# Shaping a minibinder against tight junction protein 1

The target is tight junction protein 1 from a mollusc, possibly just one domain of it.

Target sequence: MAGKNTVARLLGQHKAAILRDLDVNRVLPRLIKNEVITQSEERQILESGGRKVQCEVFLDILSKKGVGAFHEFCASLEESSPHLLTGFLLENPEAISDEKGPTKALQLGFELALKERDHALRQLQQVKTERDSALASLDNLEGKNKTPR

Starting binder sequence: SNREKFEKLSPEQQKEFLEIFSEYRDIFNSGIDEEYEEYGDETKEILEALSENLFSLLLNIYIAAQ

Every structure and every verdict on binding here is a computed prediction, with nothing measured.

## Tyrosine 36 to histidine, leucine 57 to phenylalanine, leucine 58 to isoleucine, tyrosine 62 to histidine

Is predicted binding lower or higher after these swaps in the binder? Far lower. In the starting design, our baseline, Tyr36 has no steady partner, while Leu57, Leu58 and Tyr62 of the third helix cover a nonpolar target patch including Leu90, Leu106 and Phe110. The mutant cannot be placed reliably. Reshaping so much of that contact may spoil the fit, but no single swap can be blamed.

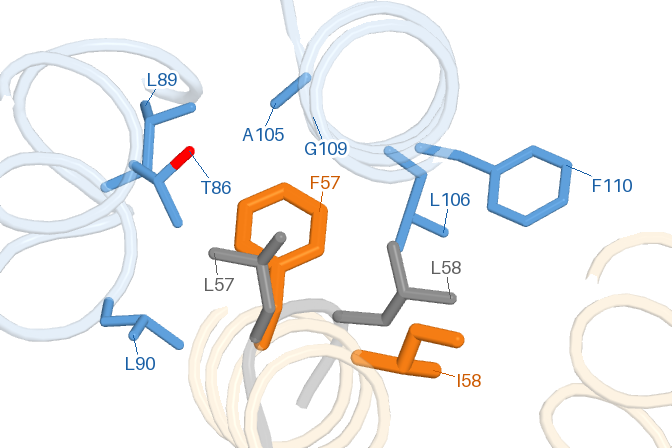
Leucine 57 to phenylalanine and leucine 58 to isoleucine near target Leu90, Leu106 and Phe110, with old side chains gray, new ones orange and target residues blue. Dashes in these pictures mark polar contacts in a single prediction; a bond that most other predictions lack is treated as absent in the text.

## Isoleucine 20 to leucine, tyrosine 36 to isoleucine, isoleucine 46 to asparagine, alanine 64 to phenylalanine

Does this mutant hold the target any differently? Yes, its predicted hold is weaker. Binder Ile20, Ile46 and Ala64 normally meet target Leu106, Leu124 and Pro93, respectively. A polar group at 46 or a bulky ring at 64 could disturb these greasy contacts, though the mutant's position is too uncertain to tell.

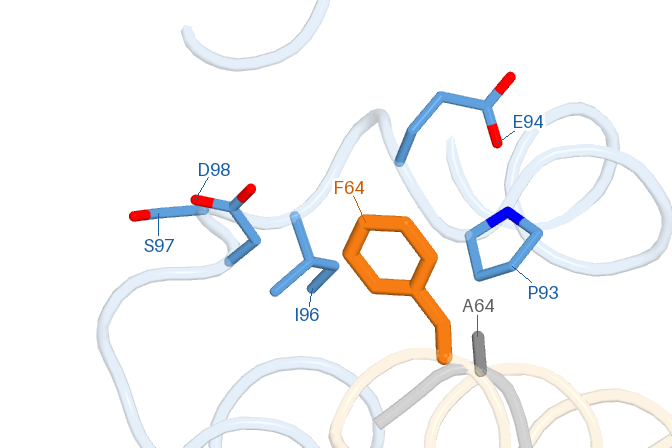
Alanine 64 to phenylalanine beside target Pro93, Glu94 and Ile96.

## Alanine 65 to valine

Is the binder improved by this swap? It appears not; predicted binding is about the same. Near the end of the third helix, valine keeps alanine's contact with target Pro102 and adds Ser97. There seems to be room here, but little reward for this extra bulk.

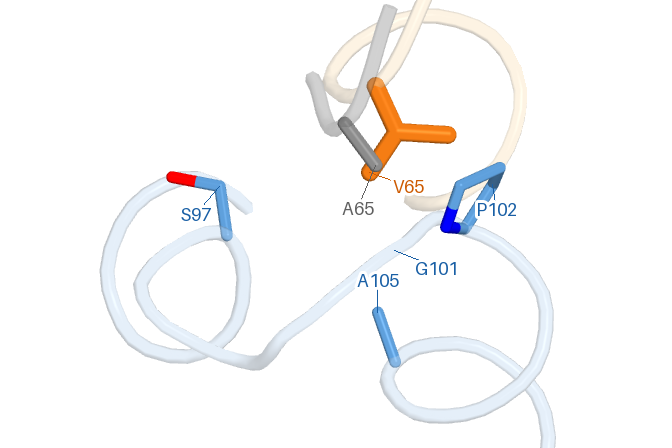
Alanine 65 to valine beside target Ser97 and Pro102.

## Alanine 64 to valine

Does valine one position earlier improve binding? No, the prediction is roughly neutral. It still rests against target Pro93 and now reaches Glu94, a charged residue with little to offer a nonpolar side chain. The baseline stands.

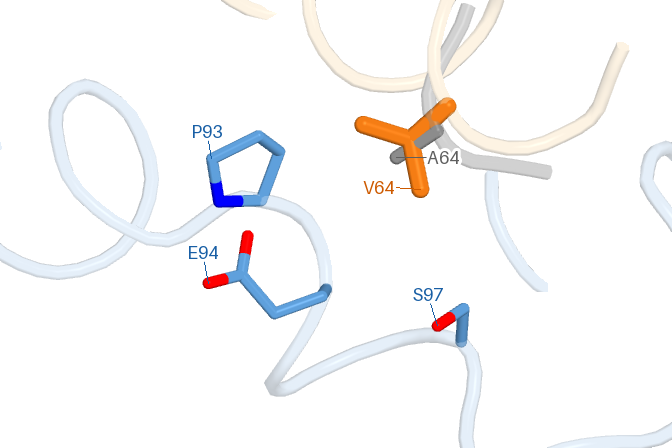
Alanine 64 to valine beside target Pro93 and Glu94.

## Phenylalanine 28 to methionine, leucine 47 to methionine, leucine 50 to isoleucine, leucine 57 to histidine

Would you keep this mutant or drop it? Drop it; predicted binding suffers. Binder Met28 loses the ring's contact with target Ala113, Met47 loses Leu121, and Ile50 keeps the same partners. His57 leaves target Leu89, Leu90 and Gly109 for Leu112, Ala113 and a hydrogen bond to Glu116, while binder Asn60 loses its bond to the Leu90 backbone. The losses presumably outweigh the gains.

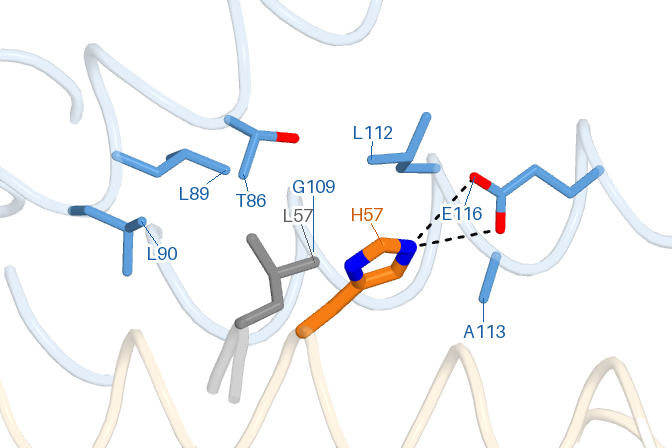
Leucine 57 to histidine among target Leu90, Leu112, Ala113 and Glu116.

## Leucine 50 to phenylalanine

Would dropping this mutant mean missing a better binder? No, predicted binding falls sharply. Binder Leu50, in the third helix, lies against target Glu116 and Arg117. With phenylalanine, no dependable arrangement emerges, so the contacts cannot explain the fall.

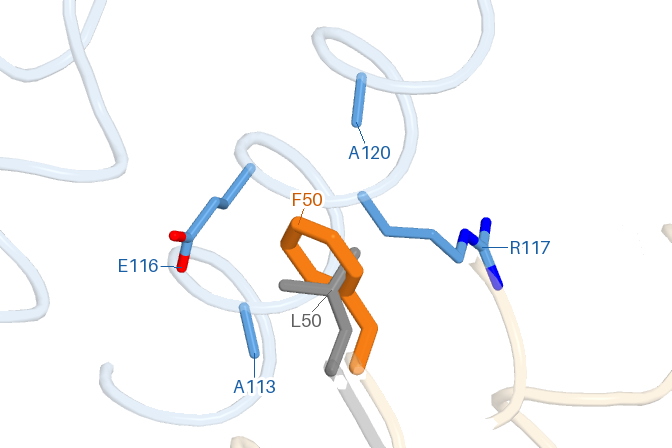
Leucine 50 to phenylalanine beside target Glu116 and Arg117.

## Leucine 57 to glutamine, asparagine 60 to glutamine

Is predicted binding lower or higher with these glutamines? Higher, and this mutant becomes the baseline. Binder Gln57 only grazes target Thr86 and Leu90, giving up leucine's broader contact. Gln60 leans on Leu90, where asparagine bonded to the backbone and touched Pro93. Meanwhile binder Ile61 gains target Leu89 and Leu90, and Tyr62 gains Pro102. The pair may let the helix settle better, though neither swap earns the credit alone.

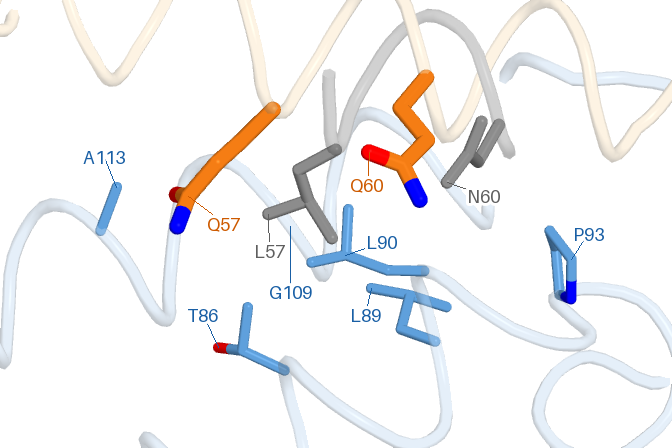
Leucine 57 to glutamine and asparagine 60 to glutamine near target Thr86, Leu90 and Pro93.

## Glycine 31 to glutamine, tyrosine 36 to aspartate, leucine 50 to tryptophan, alanine 64 to leucine

Does this mutant grip the target any differently? Not really, according to the prediction. Binder Gln31 adds a hydrogen bond to target Arg117, Trp50 spans Glu116 and Arg117, and Leu64 stays on Pro93. However, Asp36 gives up the contact that tyrosine makes with target Leu121 in this baseline, and binder Phe28 loses Ala113. Gains and losses may cancel.

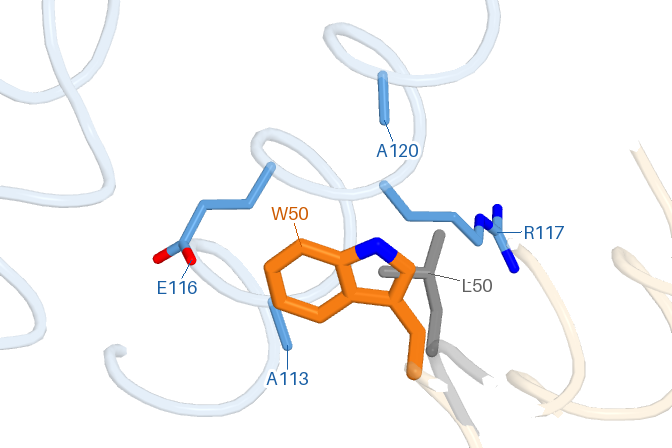
Leucine 50 to tryptophan beside target Glu116 and Arg117.

## Tyrosine 24 to leucine

Is the binder improved by this smaller side chain? It appears not; predicted binding worsens. From the second helix, Tyr24 covers target Leu106, Gln107 and Phe110. Leucine reaches only Phe110, probably leaving the patch underfilled in this setting.

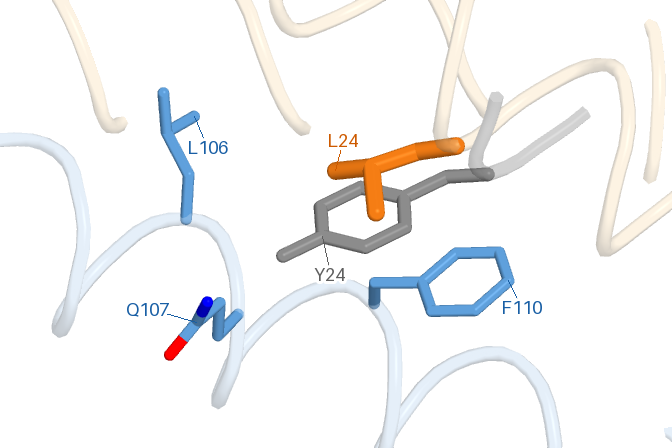
Tyrosine 24 to leucine beside target Leu106, Gln107 and Phe110.

## Glutamate 16 to arginine, leucine 47 to isoleucine, glutamine 60 to tyrosine, alanine 65 to serine

Do these swaps improve binding? No, they make predicted binding much worse. In the baseline, Glu16 brushes target Pro102, Leu47 meets Arg117 and Leu121, Gln60 meets Leu90, and Ala65 touches Pro93 and Pro102. Charge, shape and polarity change together along the interface, and without a trustworthy model of the complex the cause stays open.

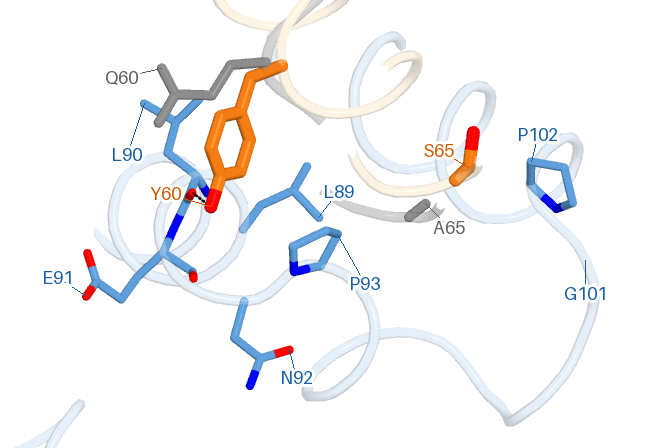
Glutamine 60 to tyrosine and alanine 65 to serine near target Leu90, Pro93 and Pro102.

## Leucine 50 to tyrosine

Would you keep this mutant or drop it? Keep it; predicted binding improves, giving a new baseline. Where leucine now touches only target Arg117, tyrosine spreads across Glu116, Arg117 and Ala120, and binder Ile46 gains Leu121. A broad ring with a polar tip plausibly suits these charged neighbors. That could separate it from phenylalanine, but the two were tried on different baselines, and no hydrogen bond from the hydroxyl is seen.

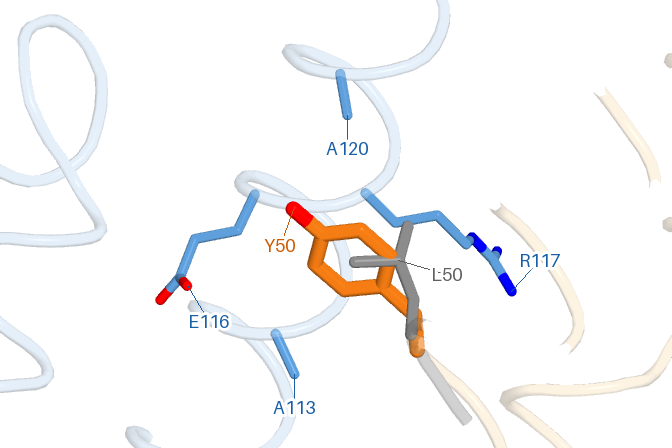
Leucine 50 to tyrosine beside target Glu116, Arg117 and Ala120.

## Tyrosine 24 to leucine, glycine 31 to serine, glycine 40 to aspartate, alanine 65 to leucine

Would dropping this mutant mean missing a better binder? Yes, it is predicted to bind better, and all four swaps enter the baseline. Neither binder glycine had a steady partner. Now Ser31 hydrogen-bonds to target Arg117, and Asp40, in the loop, forms a salt bridge with Lys128. Leu65 retains target Pro93 and Pro102. Leu24 loses Gln107 but this time holds both Leu106 and Phe110, while binder Phe17 joins in at Leu106. Since leucine 24 hurt on its own, the other changes may be compensating for it.

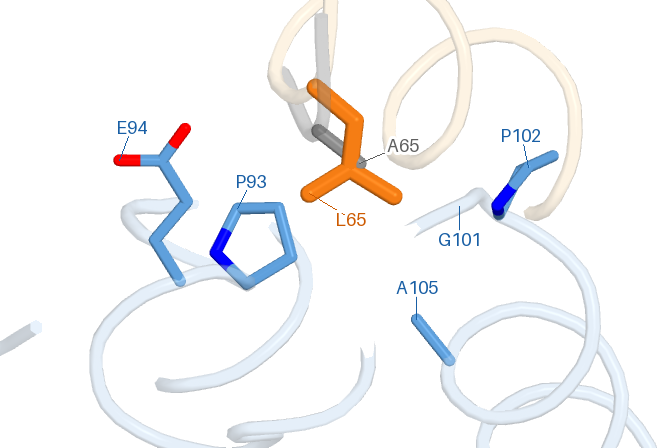
Alanine 65 to leucine beside target Pro93 and Pro102.

## Isoleucine 20 to glutamate

Is predicted binding lower or higher after this swap? Neither; it is essentially the same. In the second helix, glutamate keeps isoleucine's contact with target Leu106 and adds a hydrogen bond to Thr103, but binder Phe17 loses Leu106. It looks like an even trade.

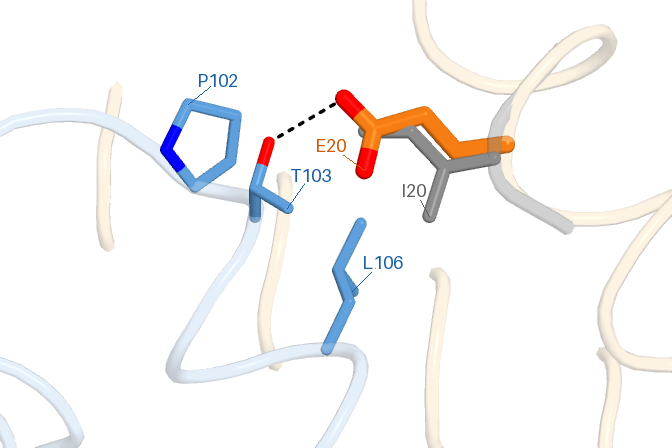
Isoleucine 20 to glutamate beside target Thr103 and Leu106.

## Glutamine 57 to methionine

Does methionine change the binder's hold? Yes, the predicted hold loosens. The side chain leaves target Leu90 for Gly109 and Ala113, and contacts shift elsewhere, with binder Phe17 losing Leu106 and Thr43 losing Leu124. A greasier residue here may seat the helix less favorably.

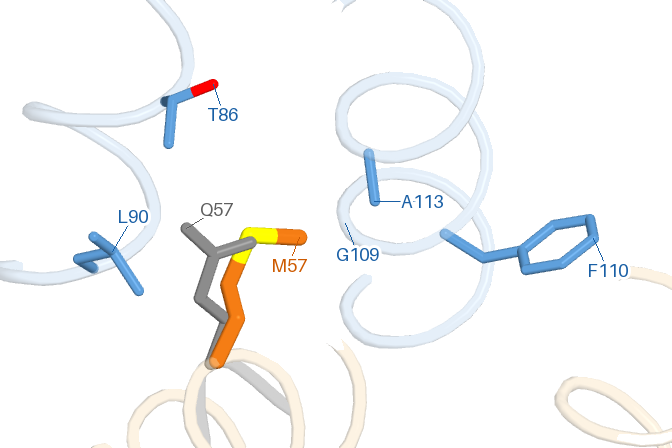
Glutamine 57 to methionine among target Leu90, Gly109 and Ala113.

## Isoleucine 61 to tyrosine, alanine 64 to glutamate

Is the binder improved by this pair? It appears not; predicted binding is far worse. Binder Ile61 nestles among target Leu89, Leu90, Pro93, Ala105 and Leu106, with Ala64 against Pro93. The mutant finds no convincing placement. Tyrosine may overfill that pocket, or glutamate may be repelled by nearby target Glu94.

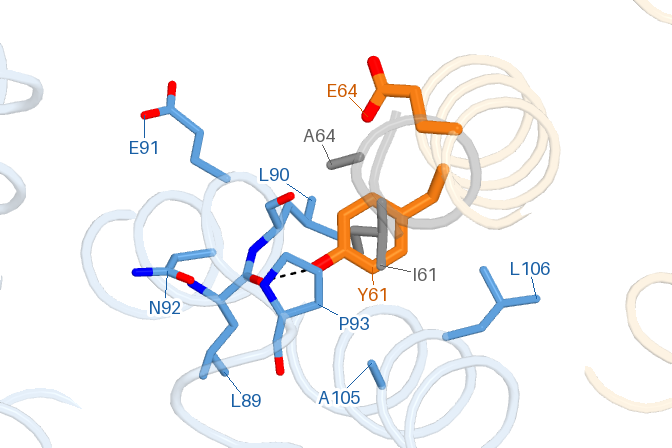
Isoleucine 61 to tyrosine and alanine 64 to glutamate near target Leu89, Leu90, Pro93 and Leu106.

## Threonine 43 to isoleucine, glutamine 57 to arginine

Do these swaps improve binding? No, the predicted effect is roughly neutral. Binder Arg57 leaves target Leu90, forming a hydrogen bond with Thr86 and a salt bridge with Glu116. Ile43 touches Leu121 but surrenders threonine's contact with Leu124 and its bond to Lys128, which binder Glu42 now pairs with. Binder Gln60 also loses its baseline bond to the Leu90 backbone. The new polar links seem merely to replace old ones.

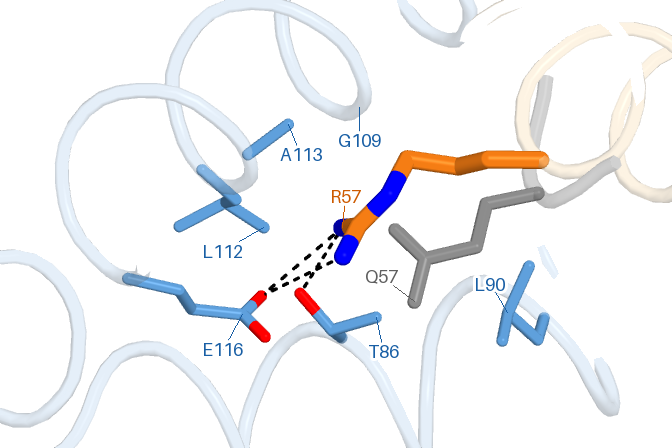
Glutamine 57 to arginine near target Thr86, Ala113 and Glu116.

## Phenylalanine 17 to leucine, isoleucine 46 to leucine, leucine 58 to glutamate, glutamine 60 to alanine

Would you keep this mutant or drop it? Drop it; predicted binding suffers badly, and its position becomes uncertain. In the baseline, Phe17 and Leu58 flank target Leu106, Ile46 skims Leu124, and Gln60 bonds to the Leu90 backbone. Burying a charge at 58 and removing that bond are both plausible costs, though neither is tested alone.

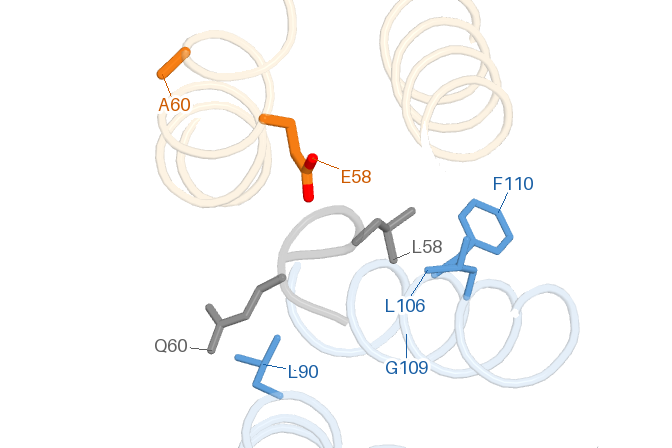
Leucine 58 to glutamate and glutamine 60 to alanine, laid onto the baseline's pose near target Leu90, Leu106 and Gly109.

## Glutamate 16 to isoleucine, leucine 54 to phenylalanine

Would dropping this mutant mean missing a better binder? No, predicted binding declines. Binder Phe54 presses on target Phe110 and Ala113, which leucine only brushed. But Ile16 loses target Pro102, as does binder Tyr62, and Phe17 and Leu24 both lose Leu106. One firmer contact may come at the expense of its neighbors.

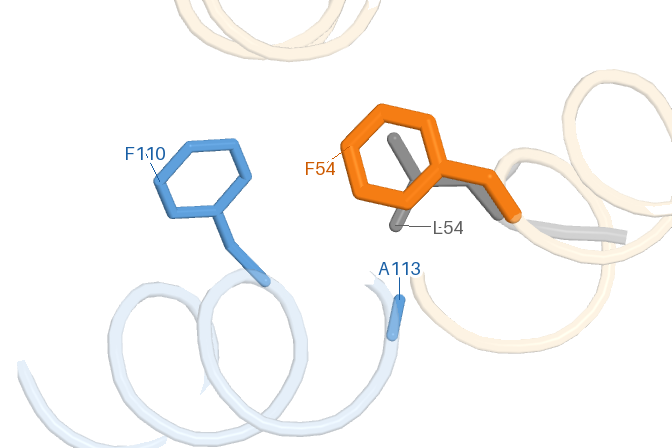
Leucine 54 to phenylalanine beside target Phe110 and Ala113.

## What the predictions favor

The best design carries Leu24, Ser31, Asp40, Tyr50, Gln57, Gln60 and Leu65. It is predicted to bind far better than the start, with a confidently modelled interface.

Final binder sequence: SNREKFEKLSPEQQKEFLEIFSELRDIFNSSIDEEYEEYDDETKEILEAYSENLFSQLLQIYIALQ

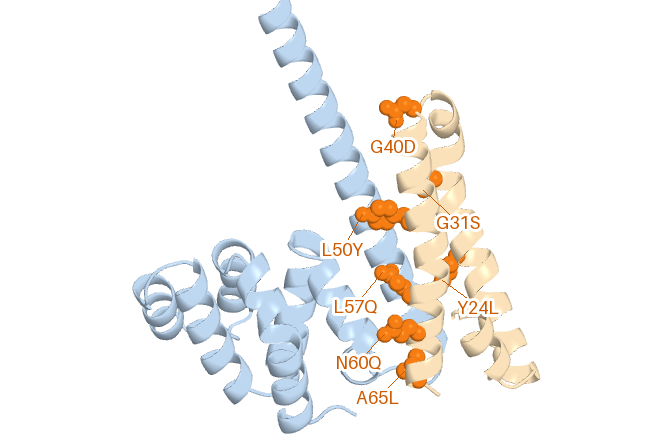
The whole final complex, with the target pale blue, the binder pale orange and side chains that differ from the start as orange spheres.

The predictions favor nonpolar cover over target Leu106 and Phe110, supplied by binder positions 17, 20, 24, 27, 28, 58 and 62. Binder Ile61 fills the pocket beside target Leu89 and Leu90, while uncharged residues at 64 and 65 rest on the neighboring prolines.

Around that core, they favor polar chemistry in the binder: glutamines at 57 and 60 beside target Leu90, tyrosine at 50 across Glu116 and Arg117, serine at 31 for Arg117, and Asp40 and Thr43 for Lys128. Of these, only tyrosine 50 shows its benefit as a single swap.

On the baselines tried, the predictions disfavor phenylalanine at 50, methionine at 57, and leucine at 24 by itself. More tentatively, they warn against a ring at 61 or a charge at 58. An added contact is no guarantee of better predicted binding, so check what it displaces.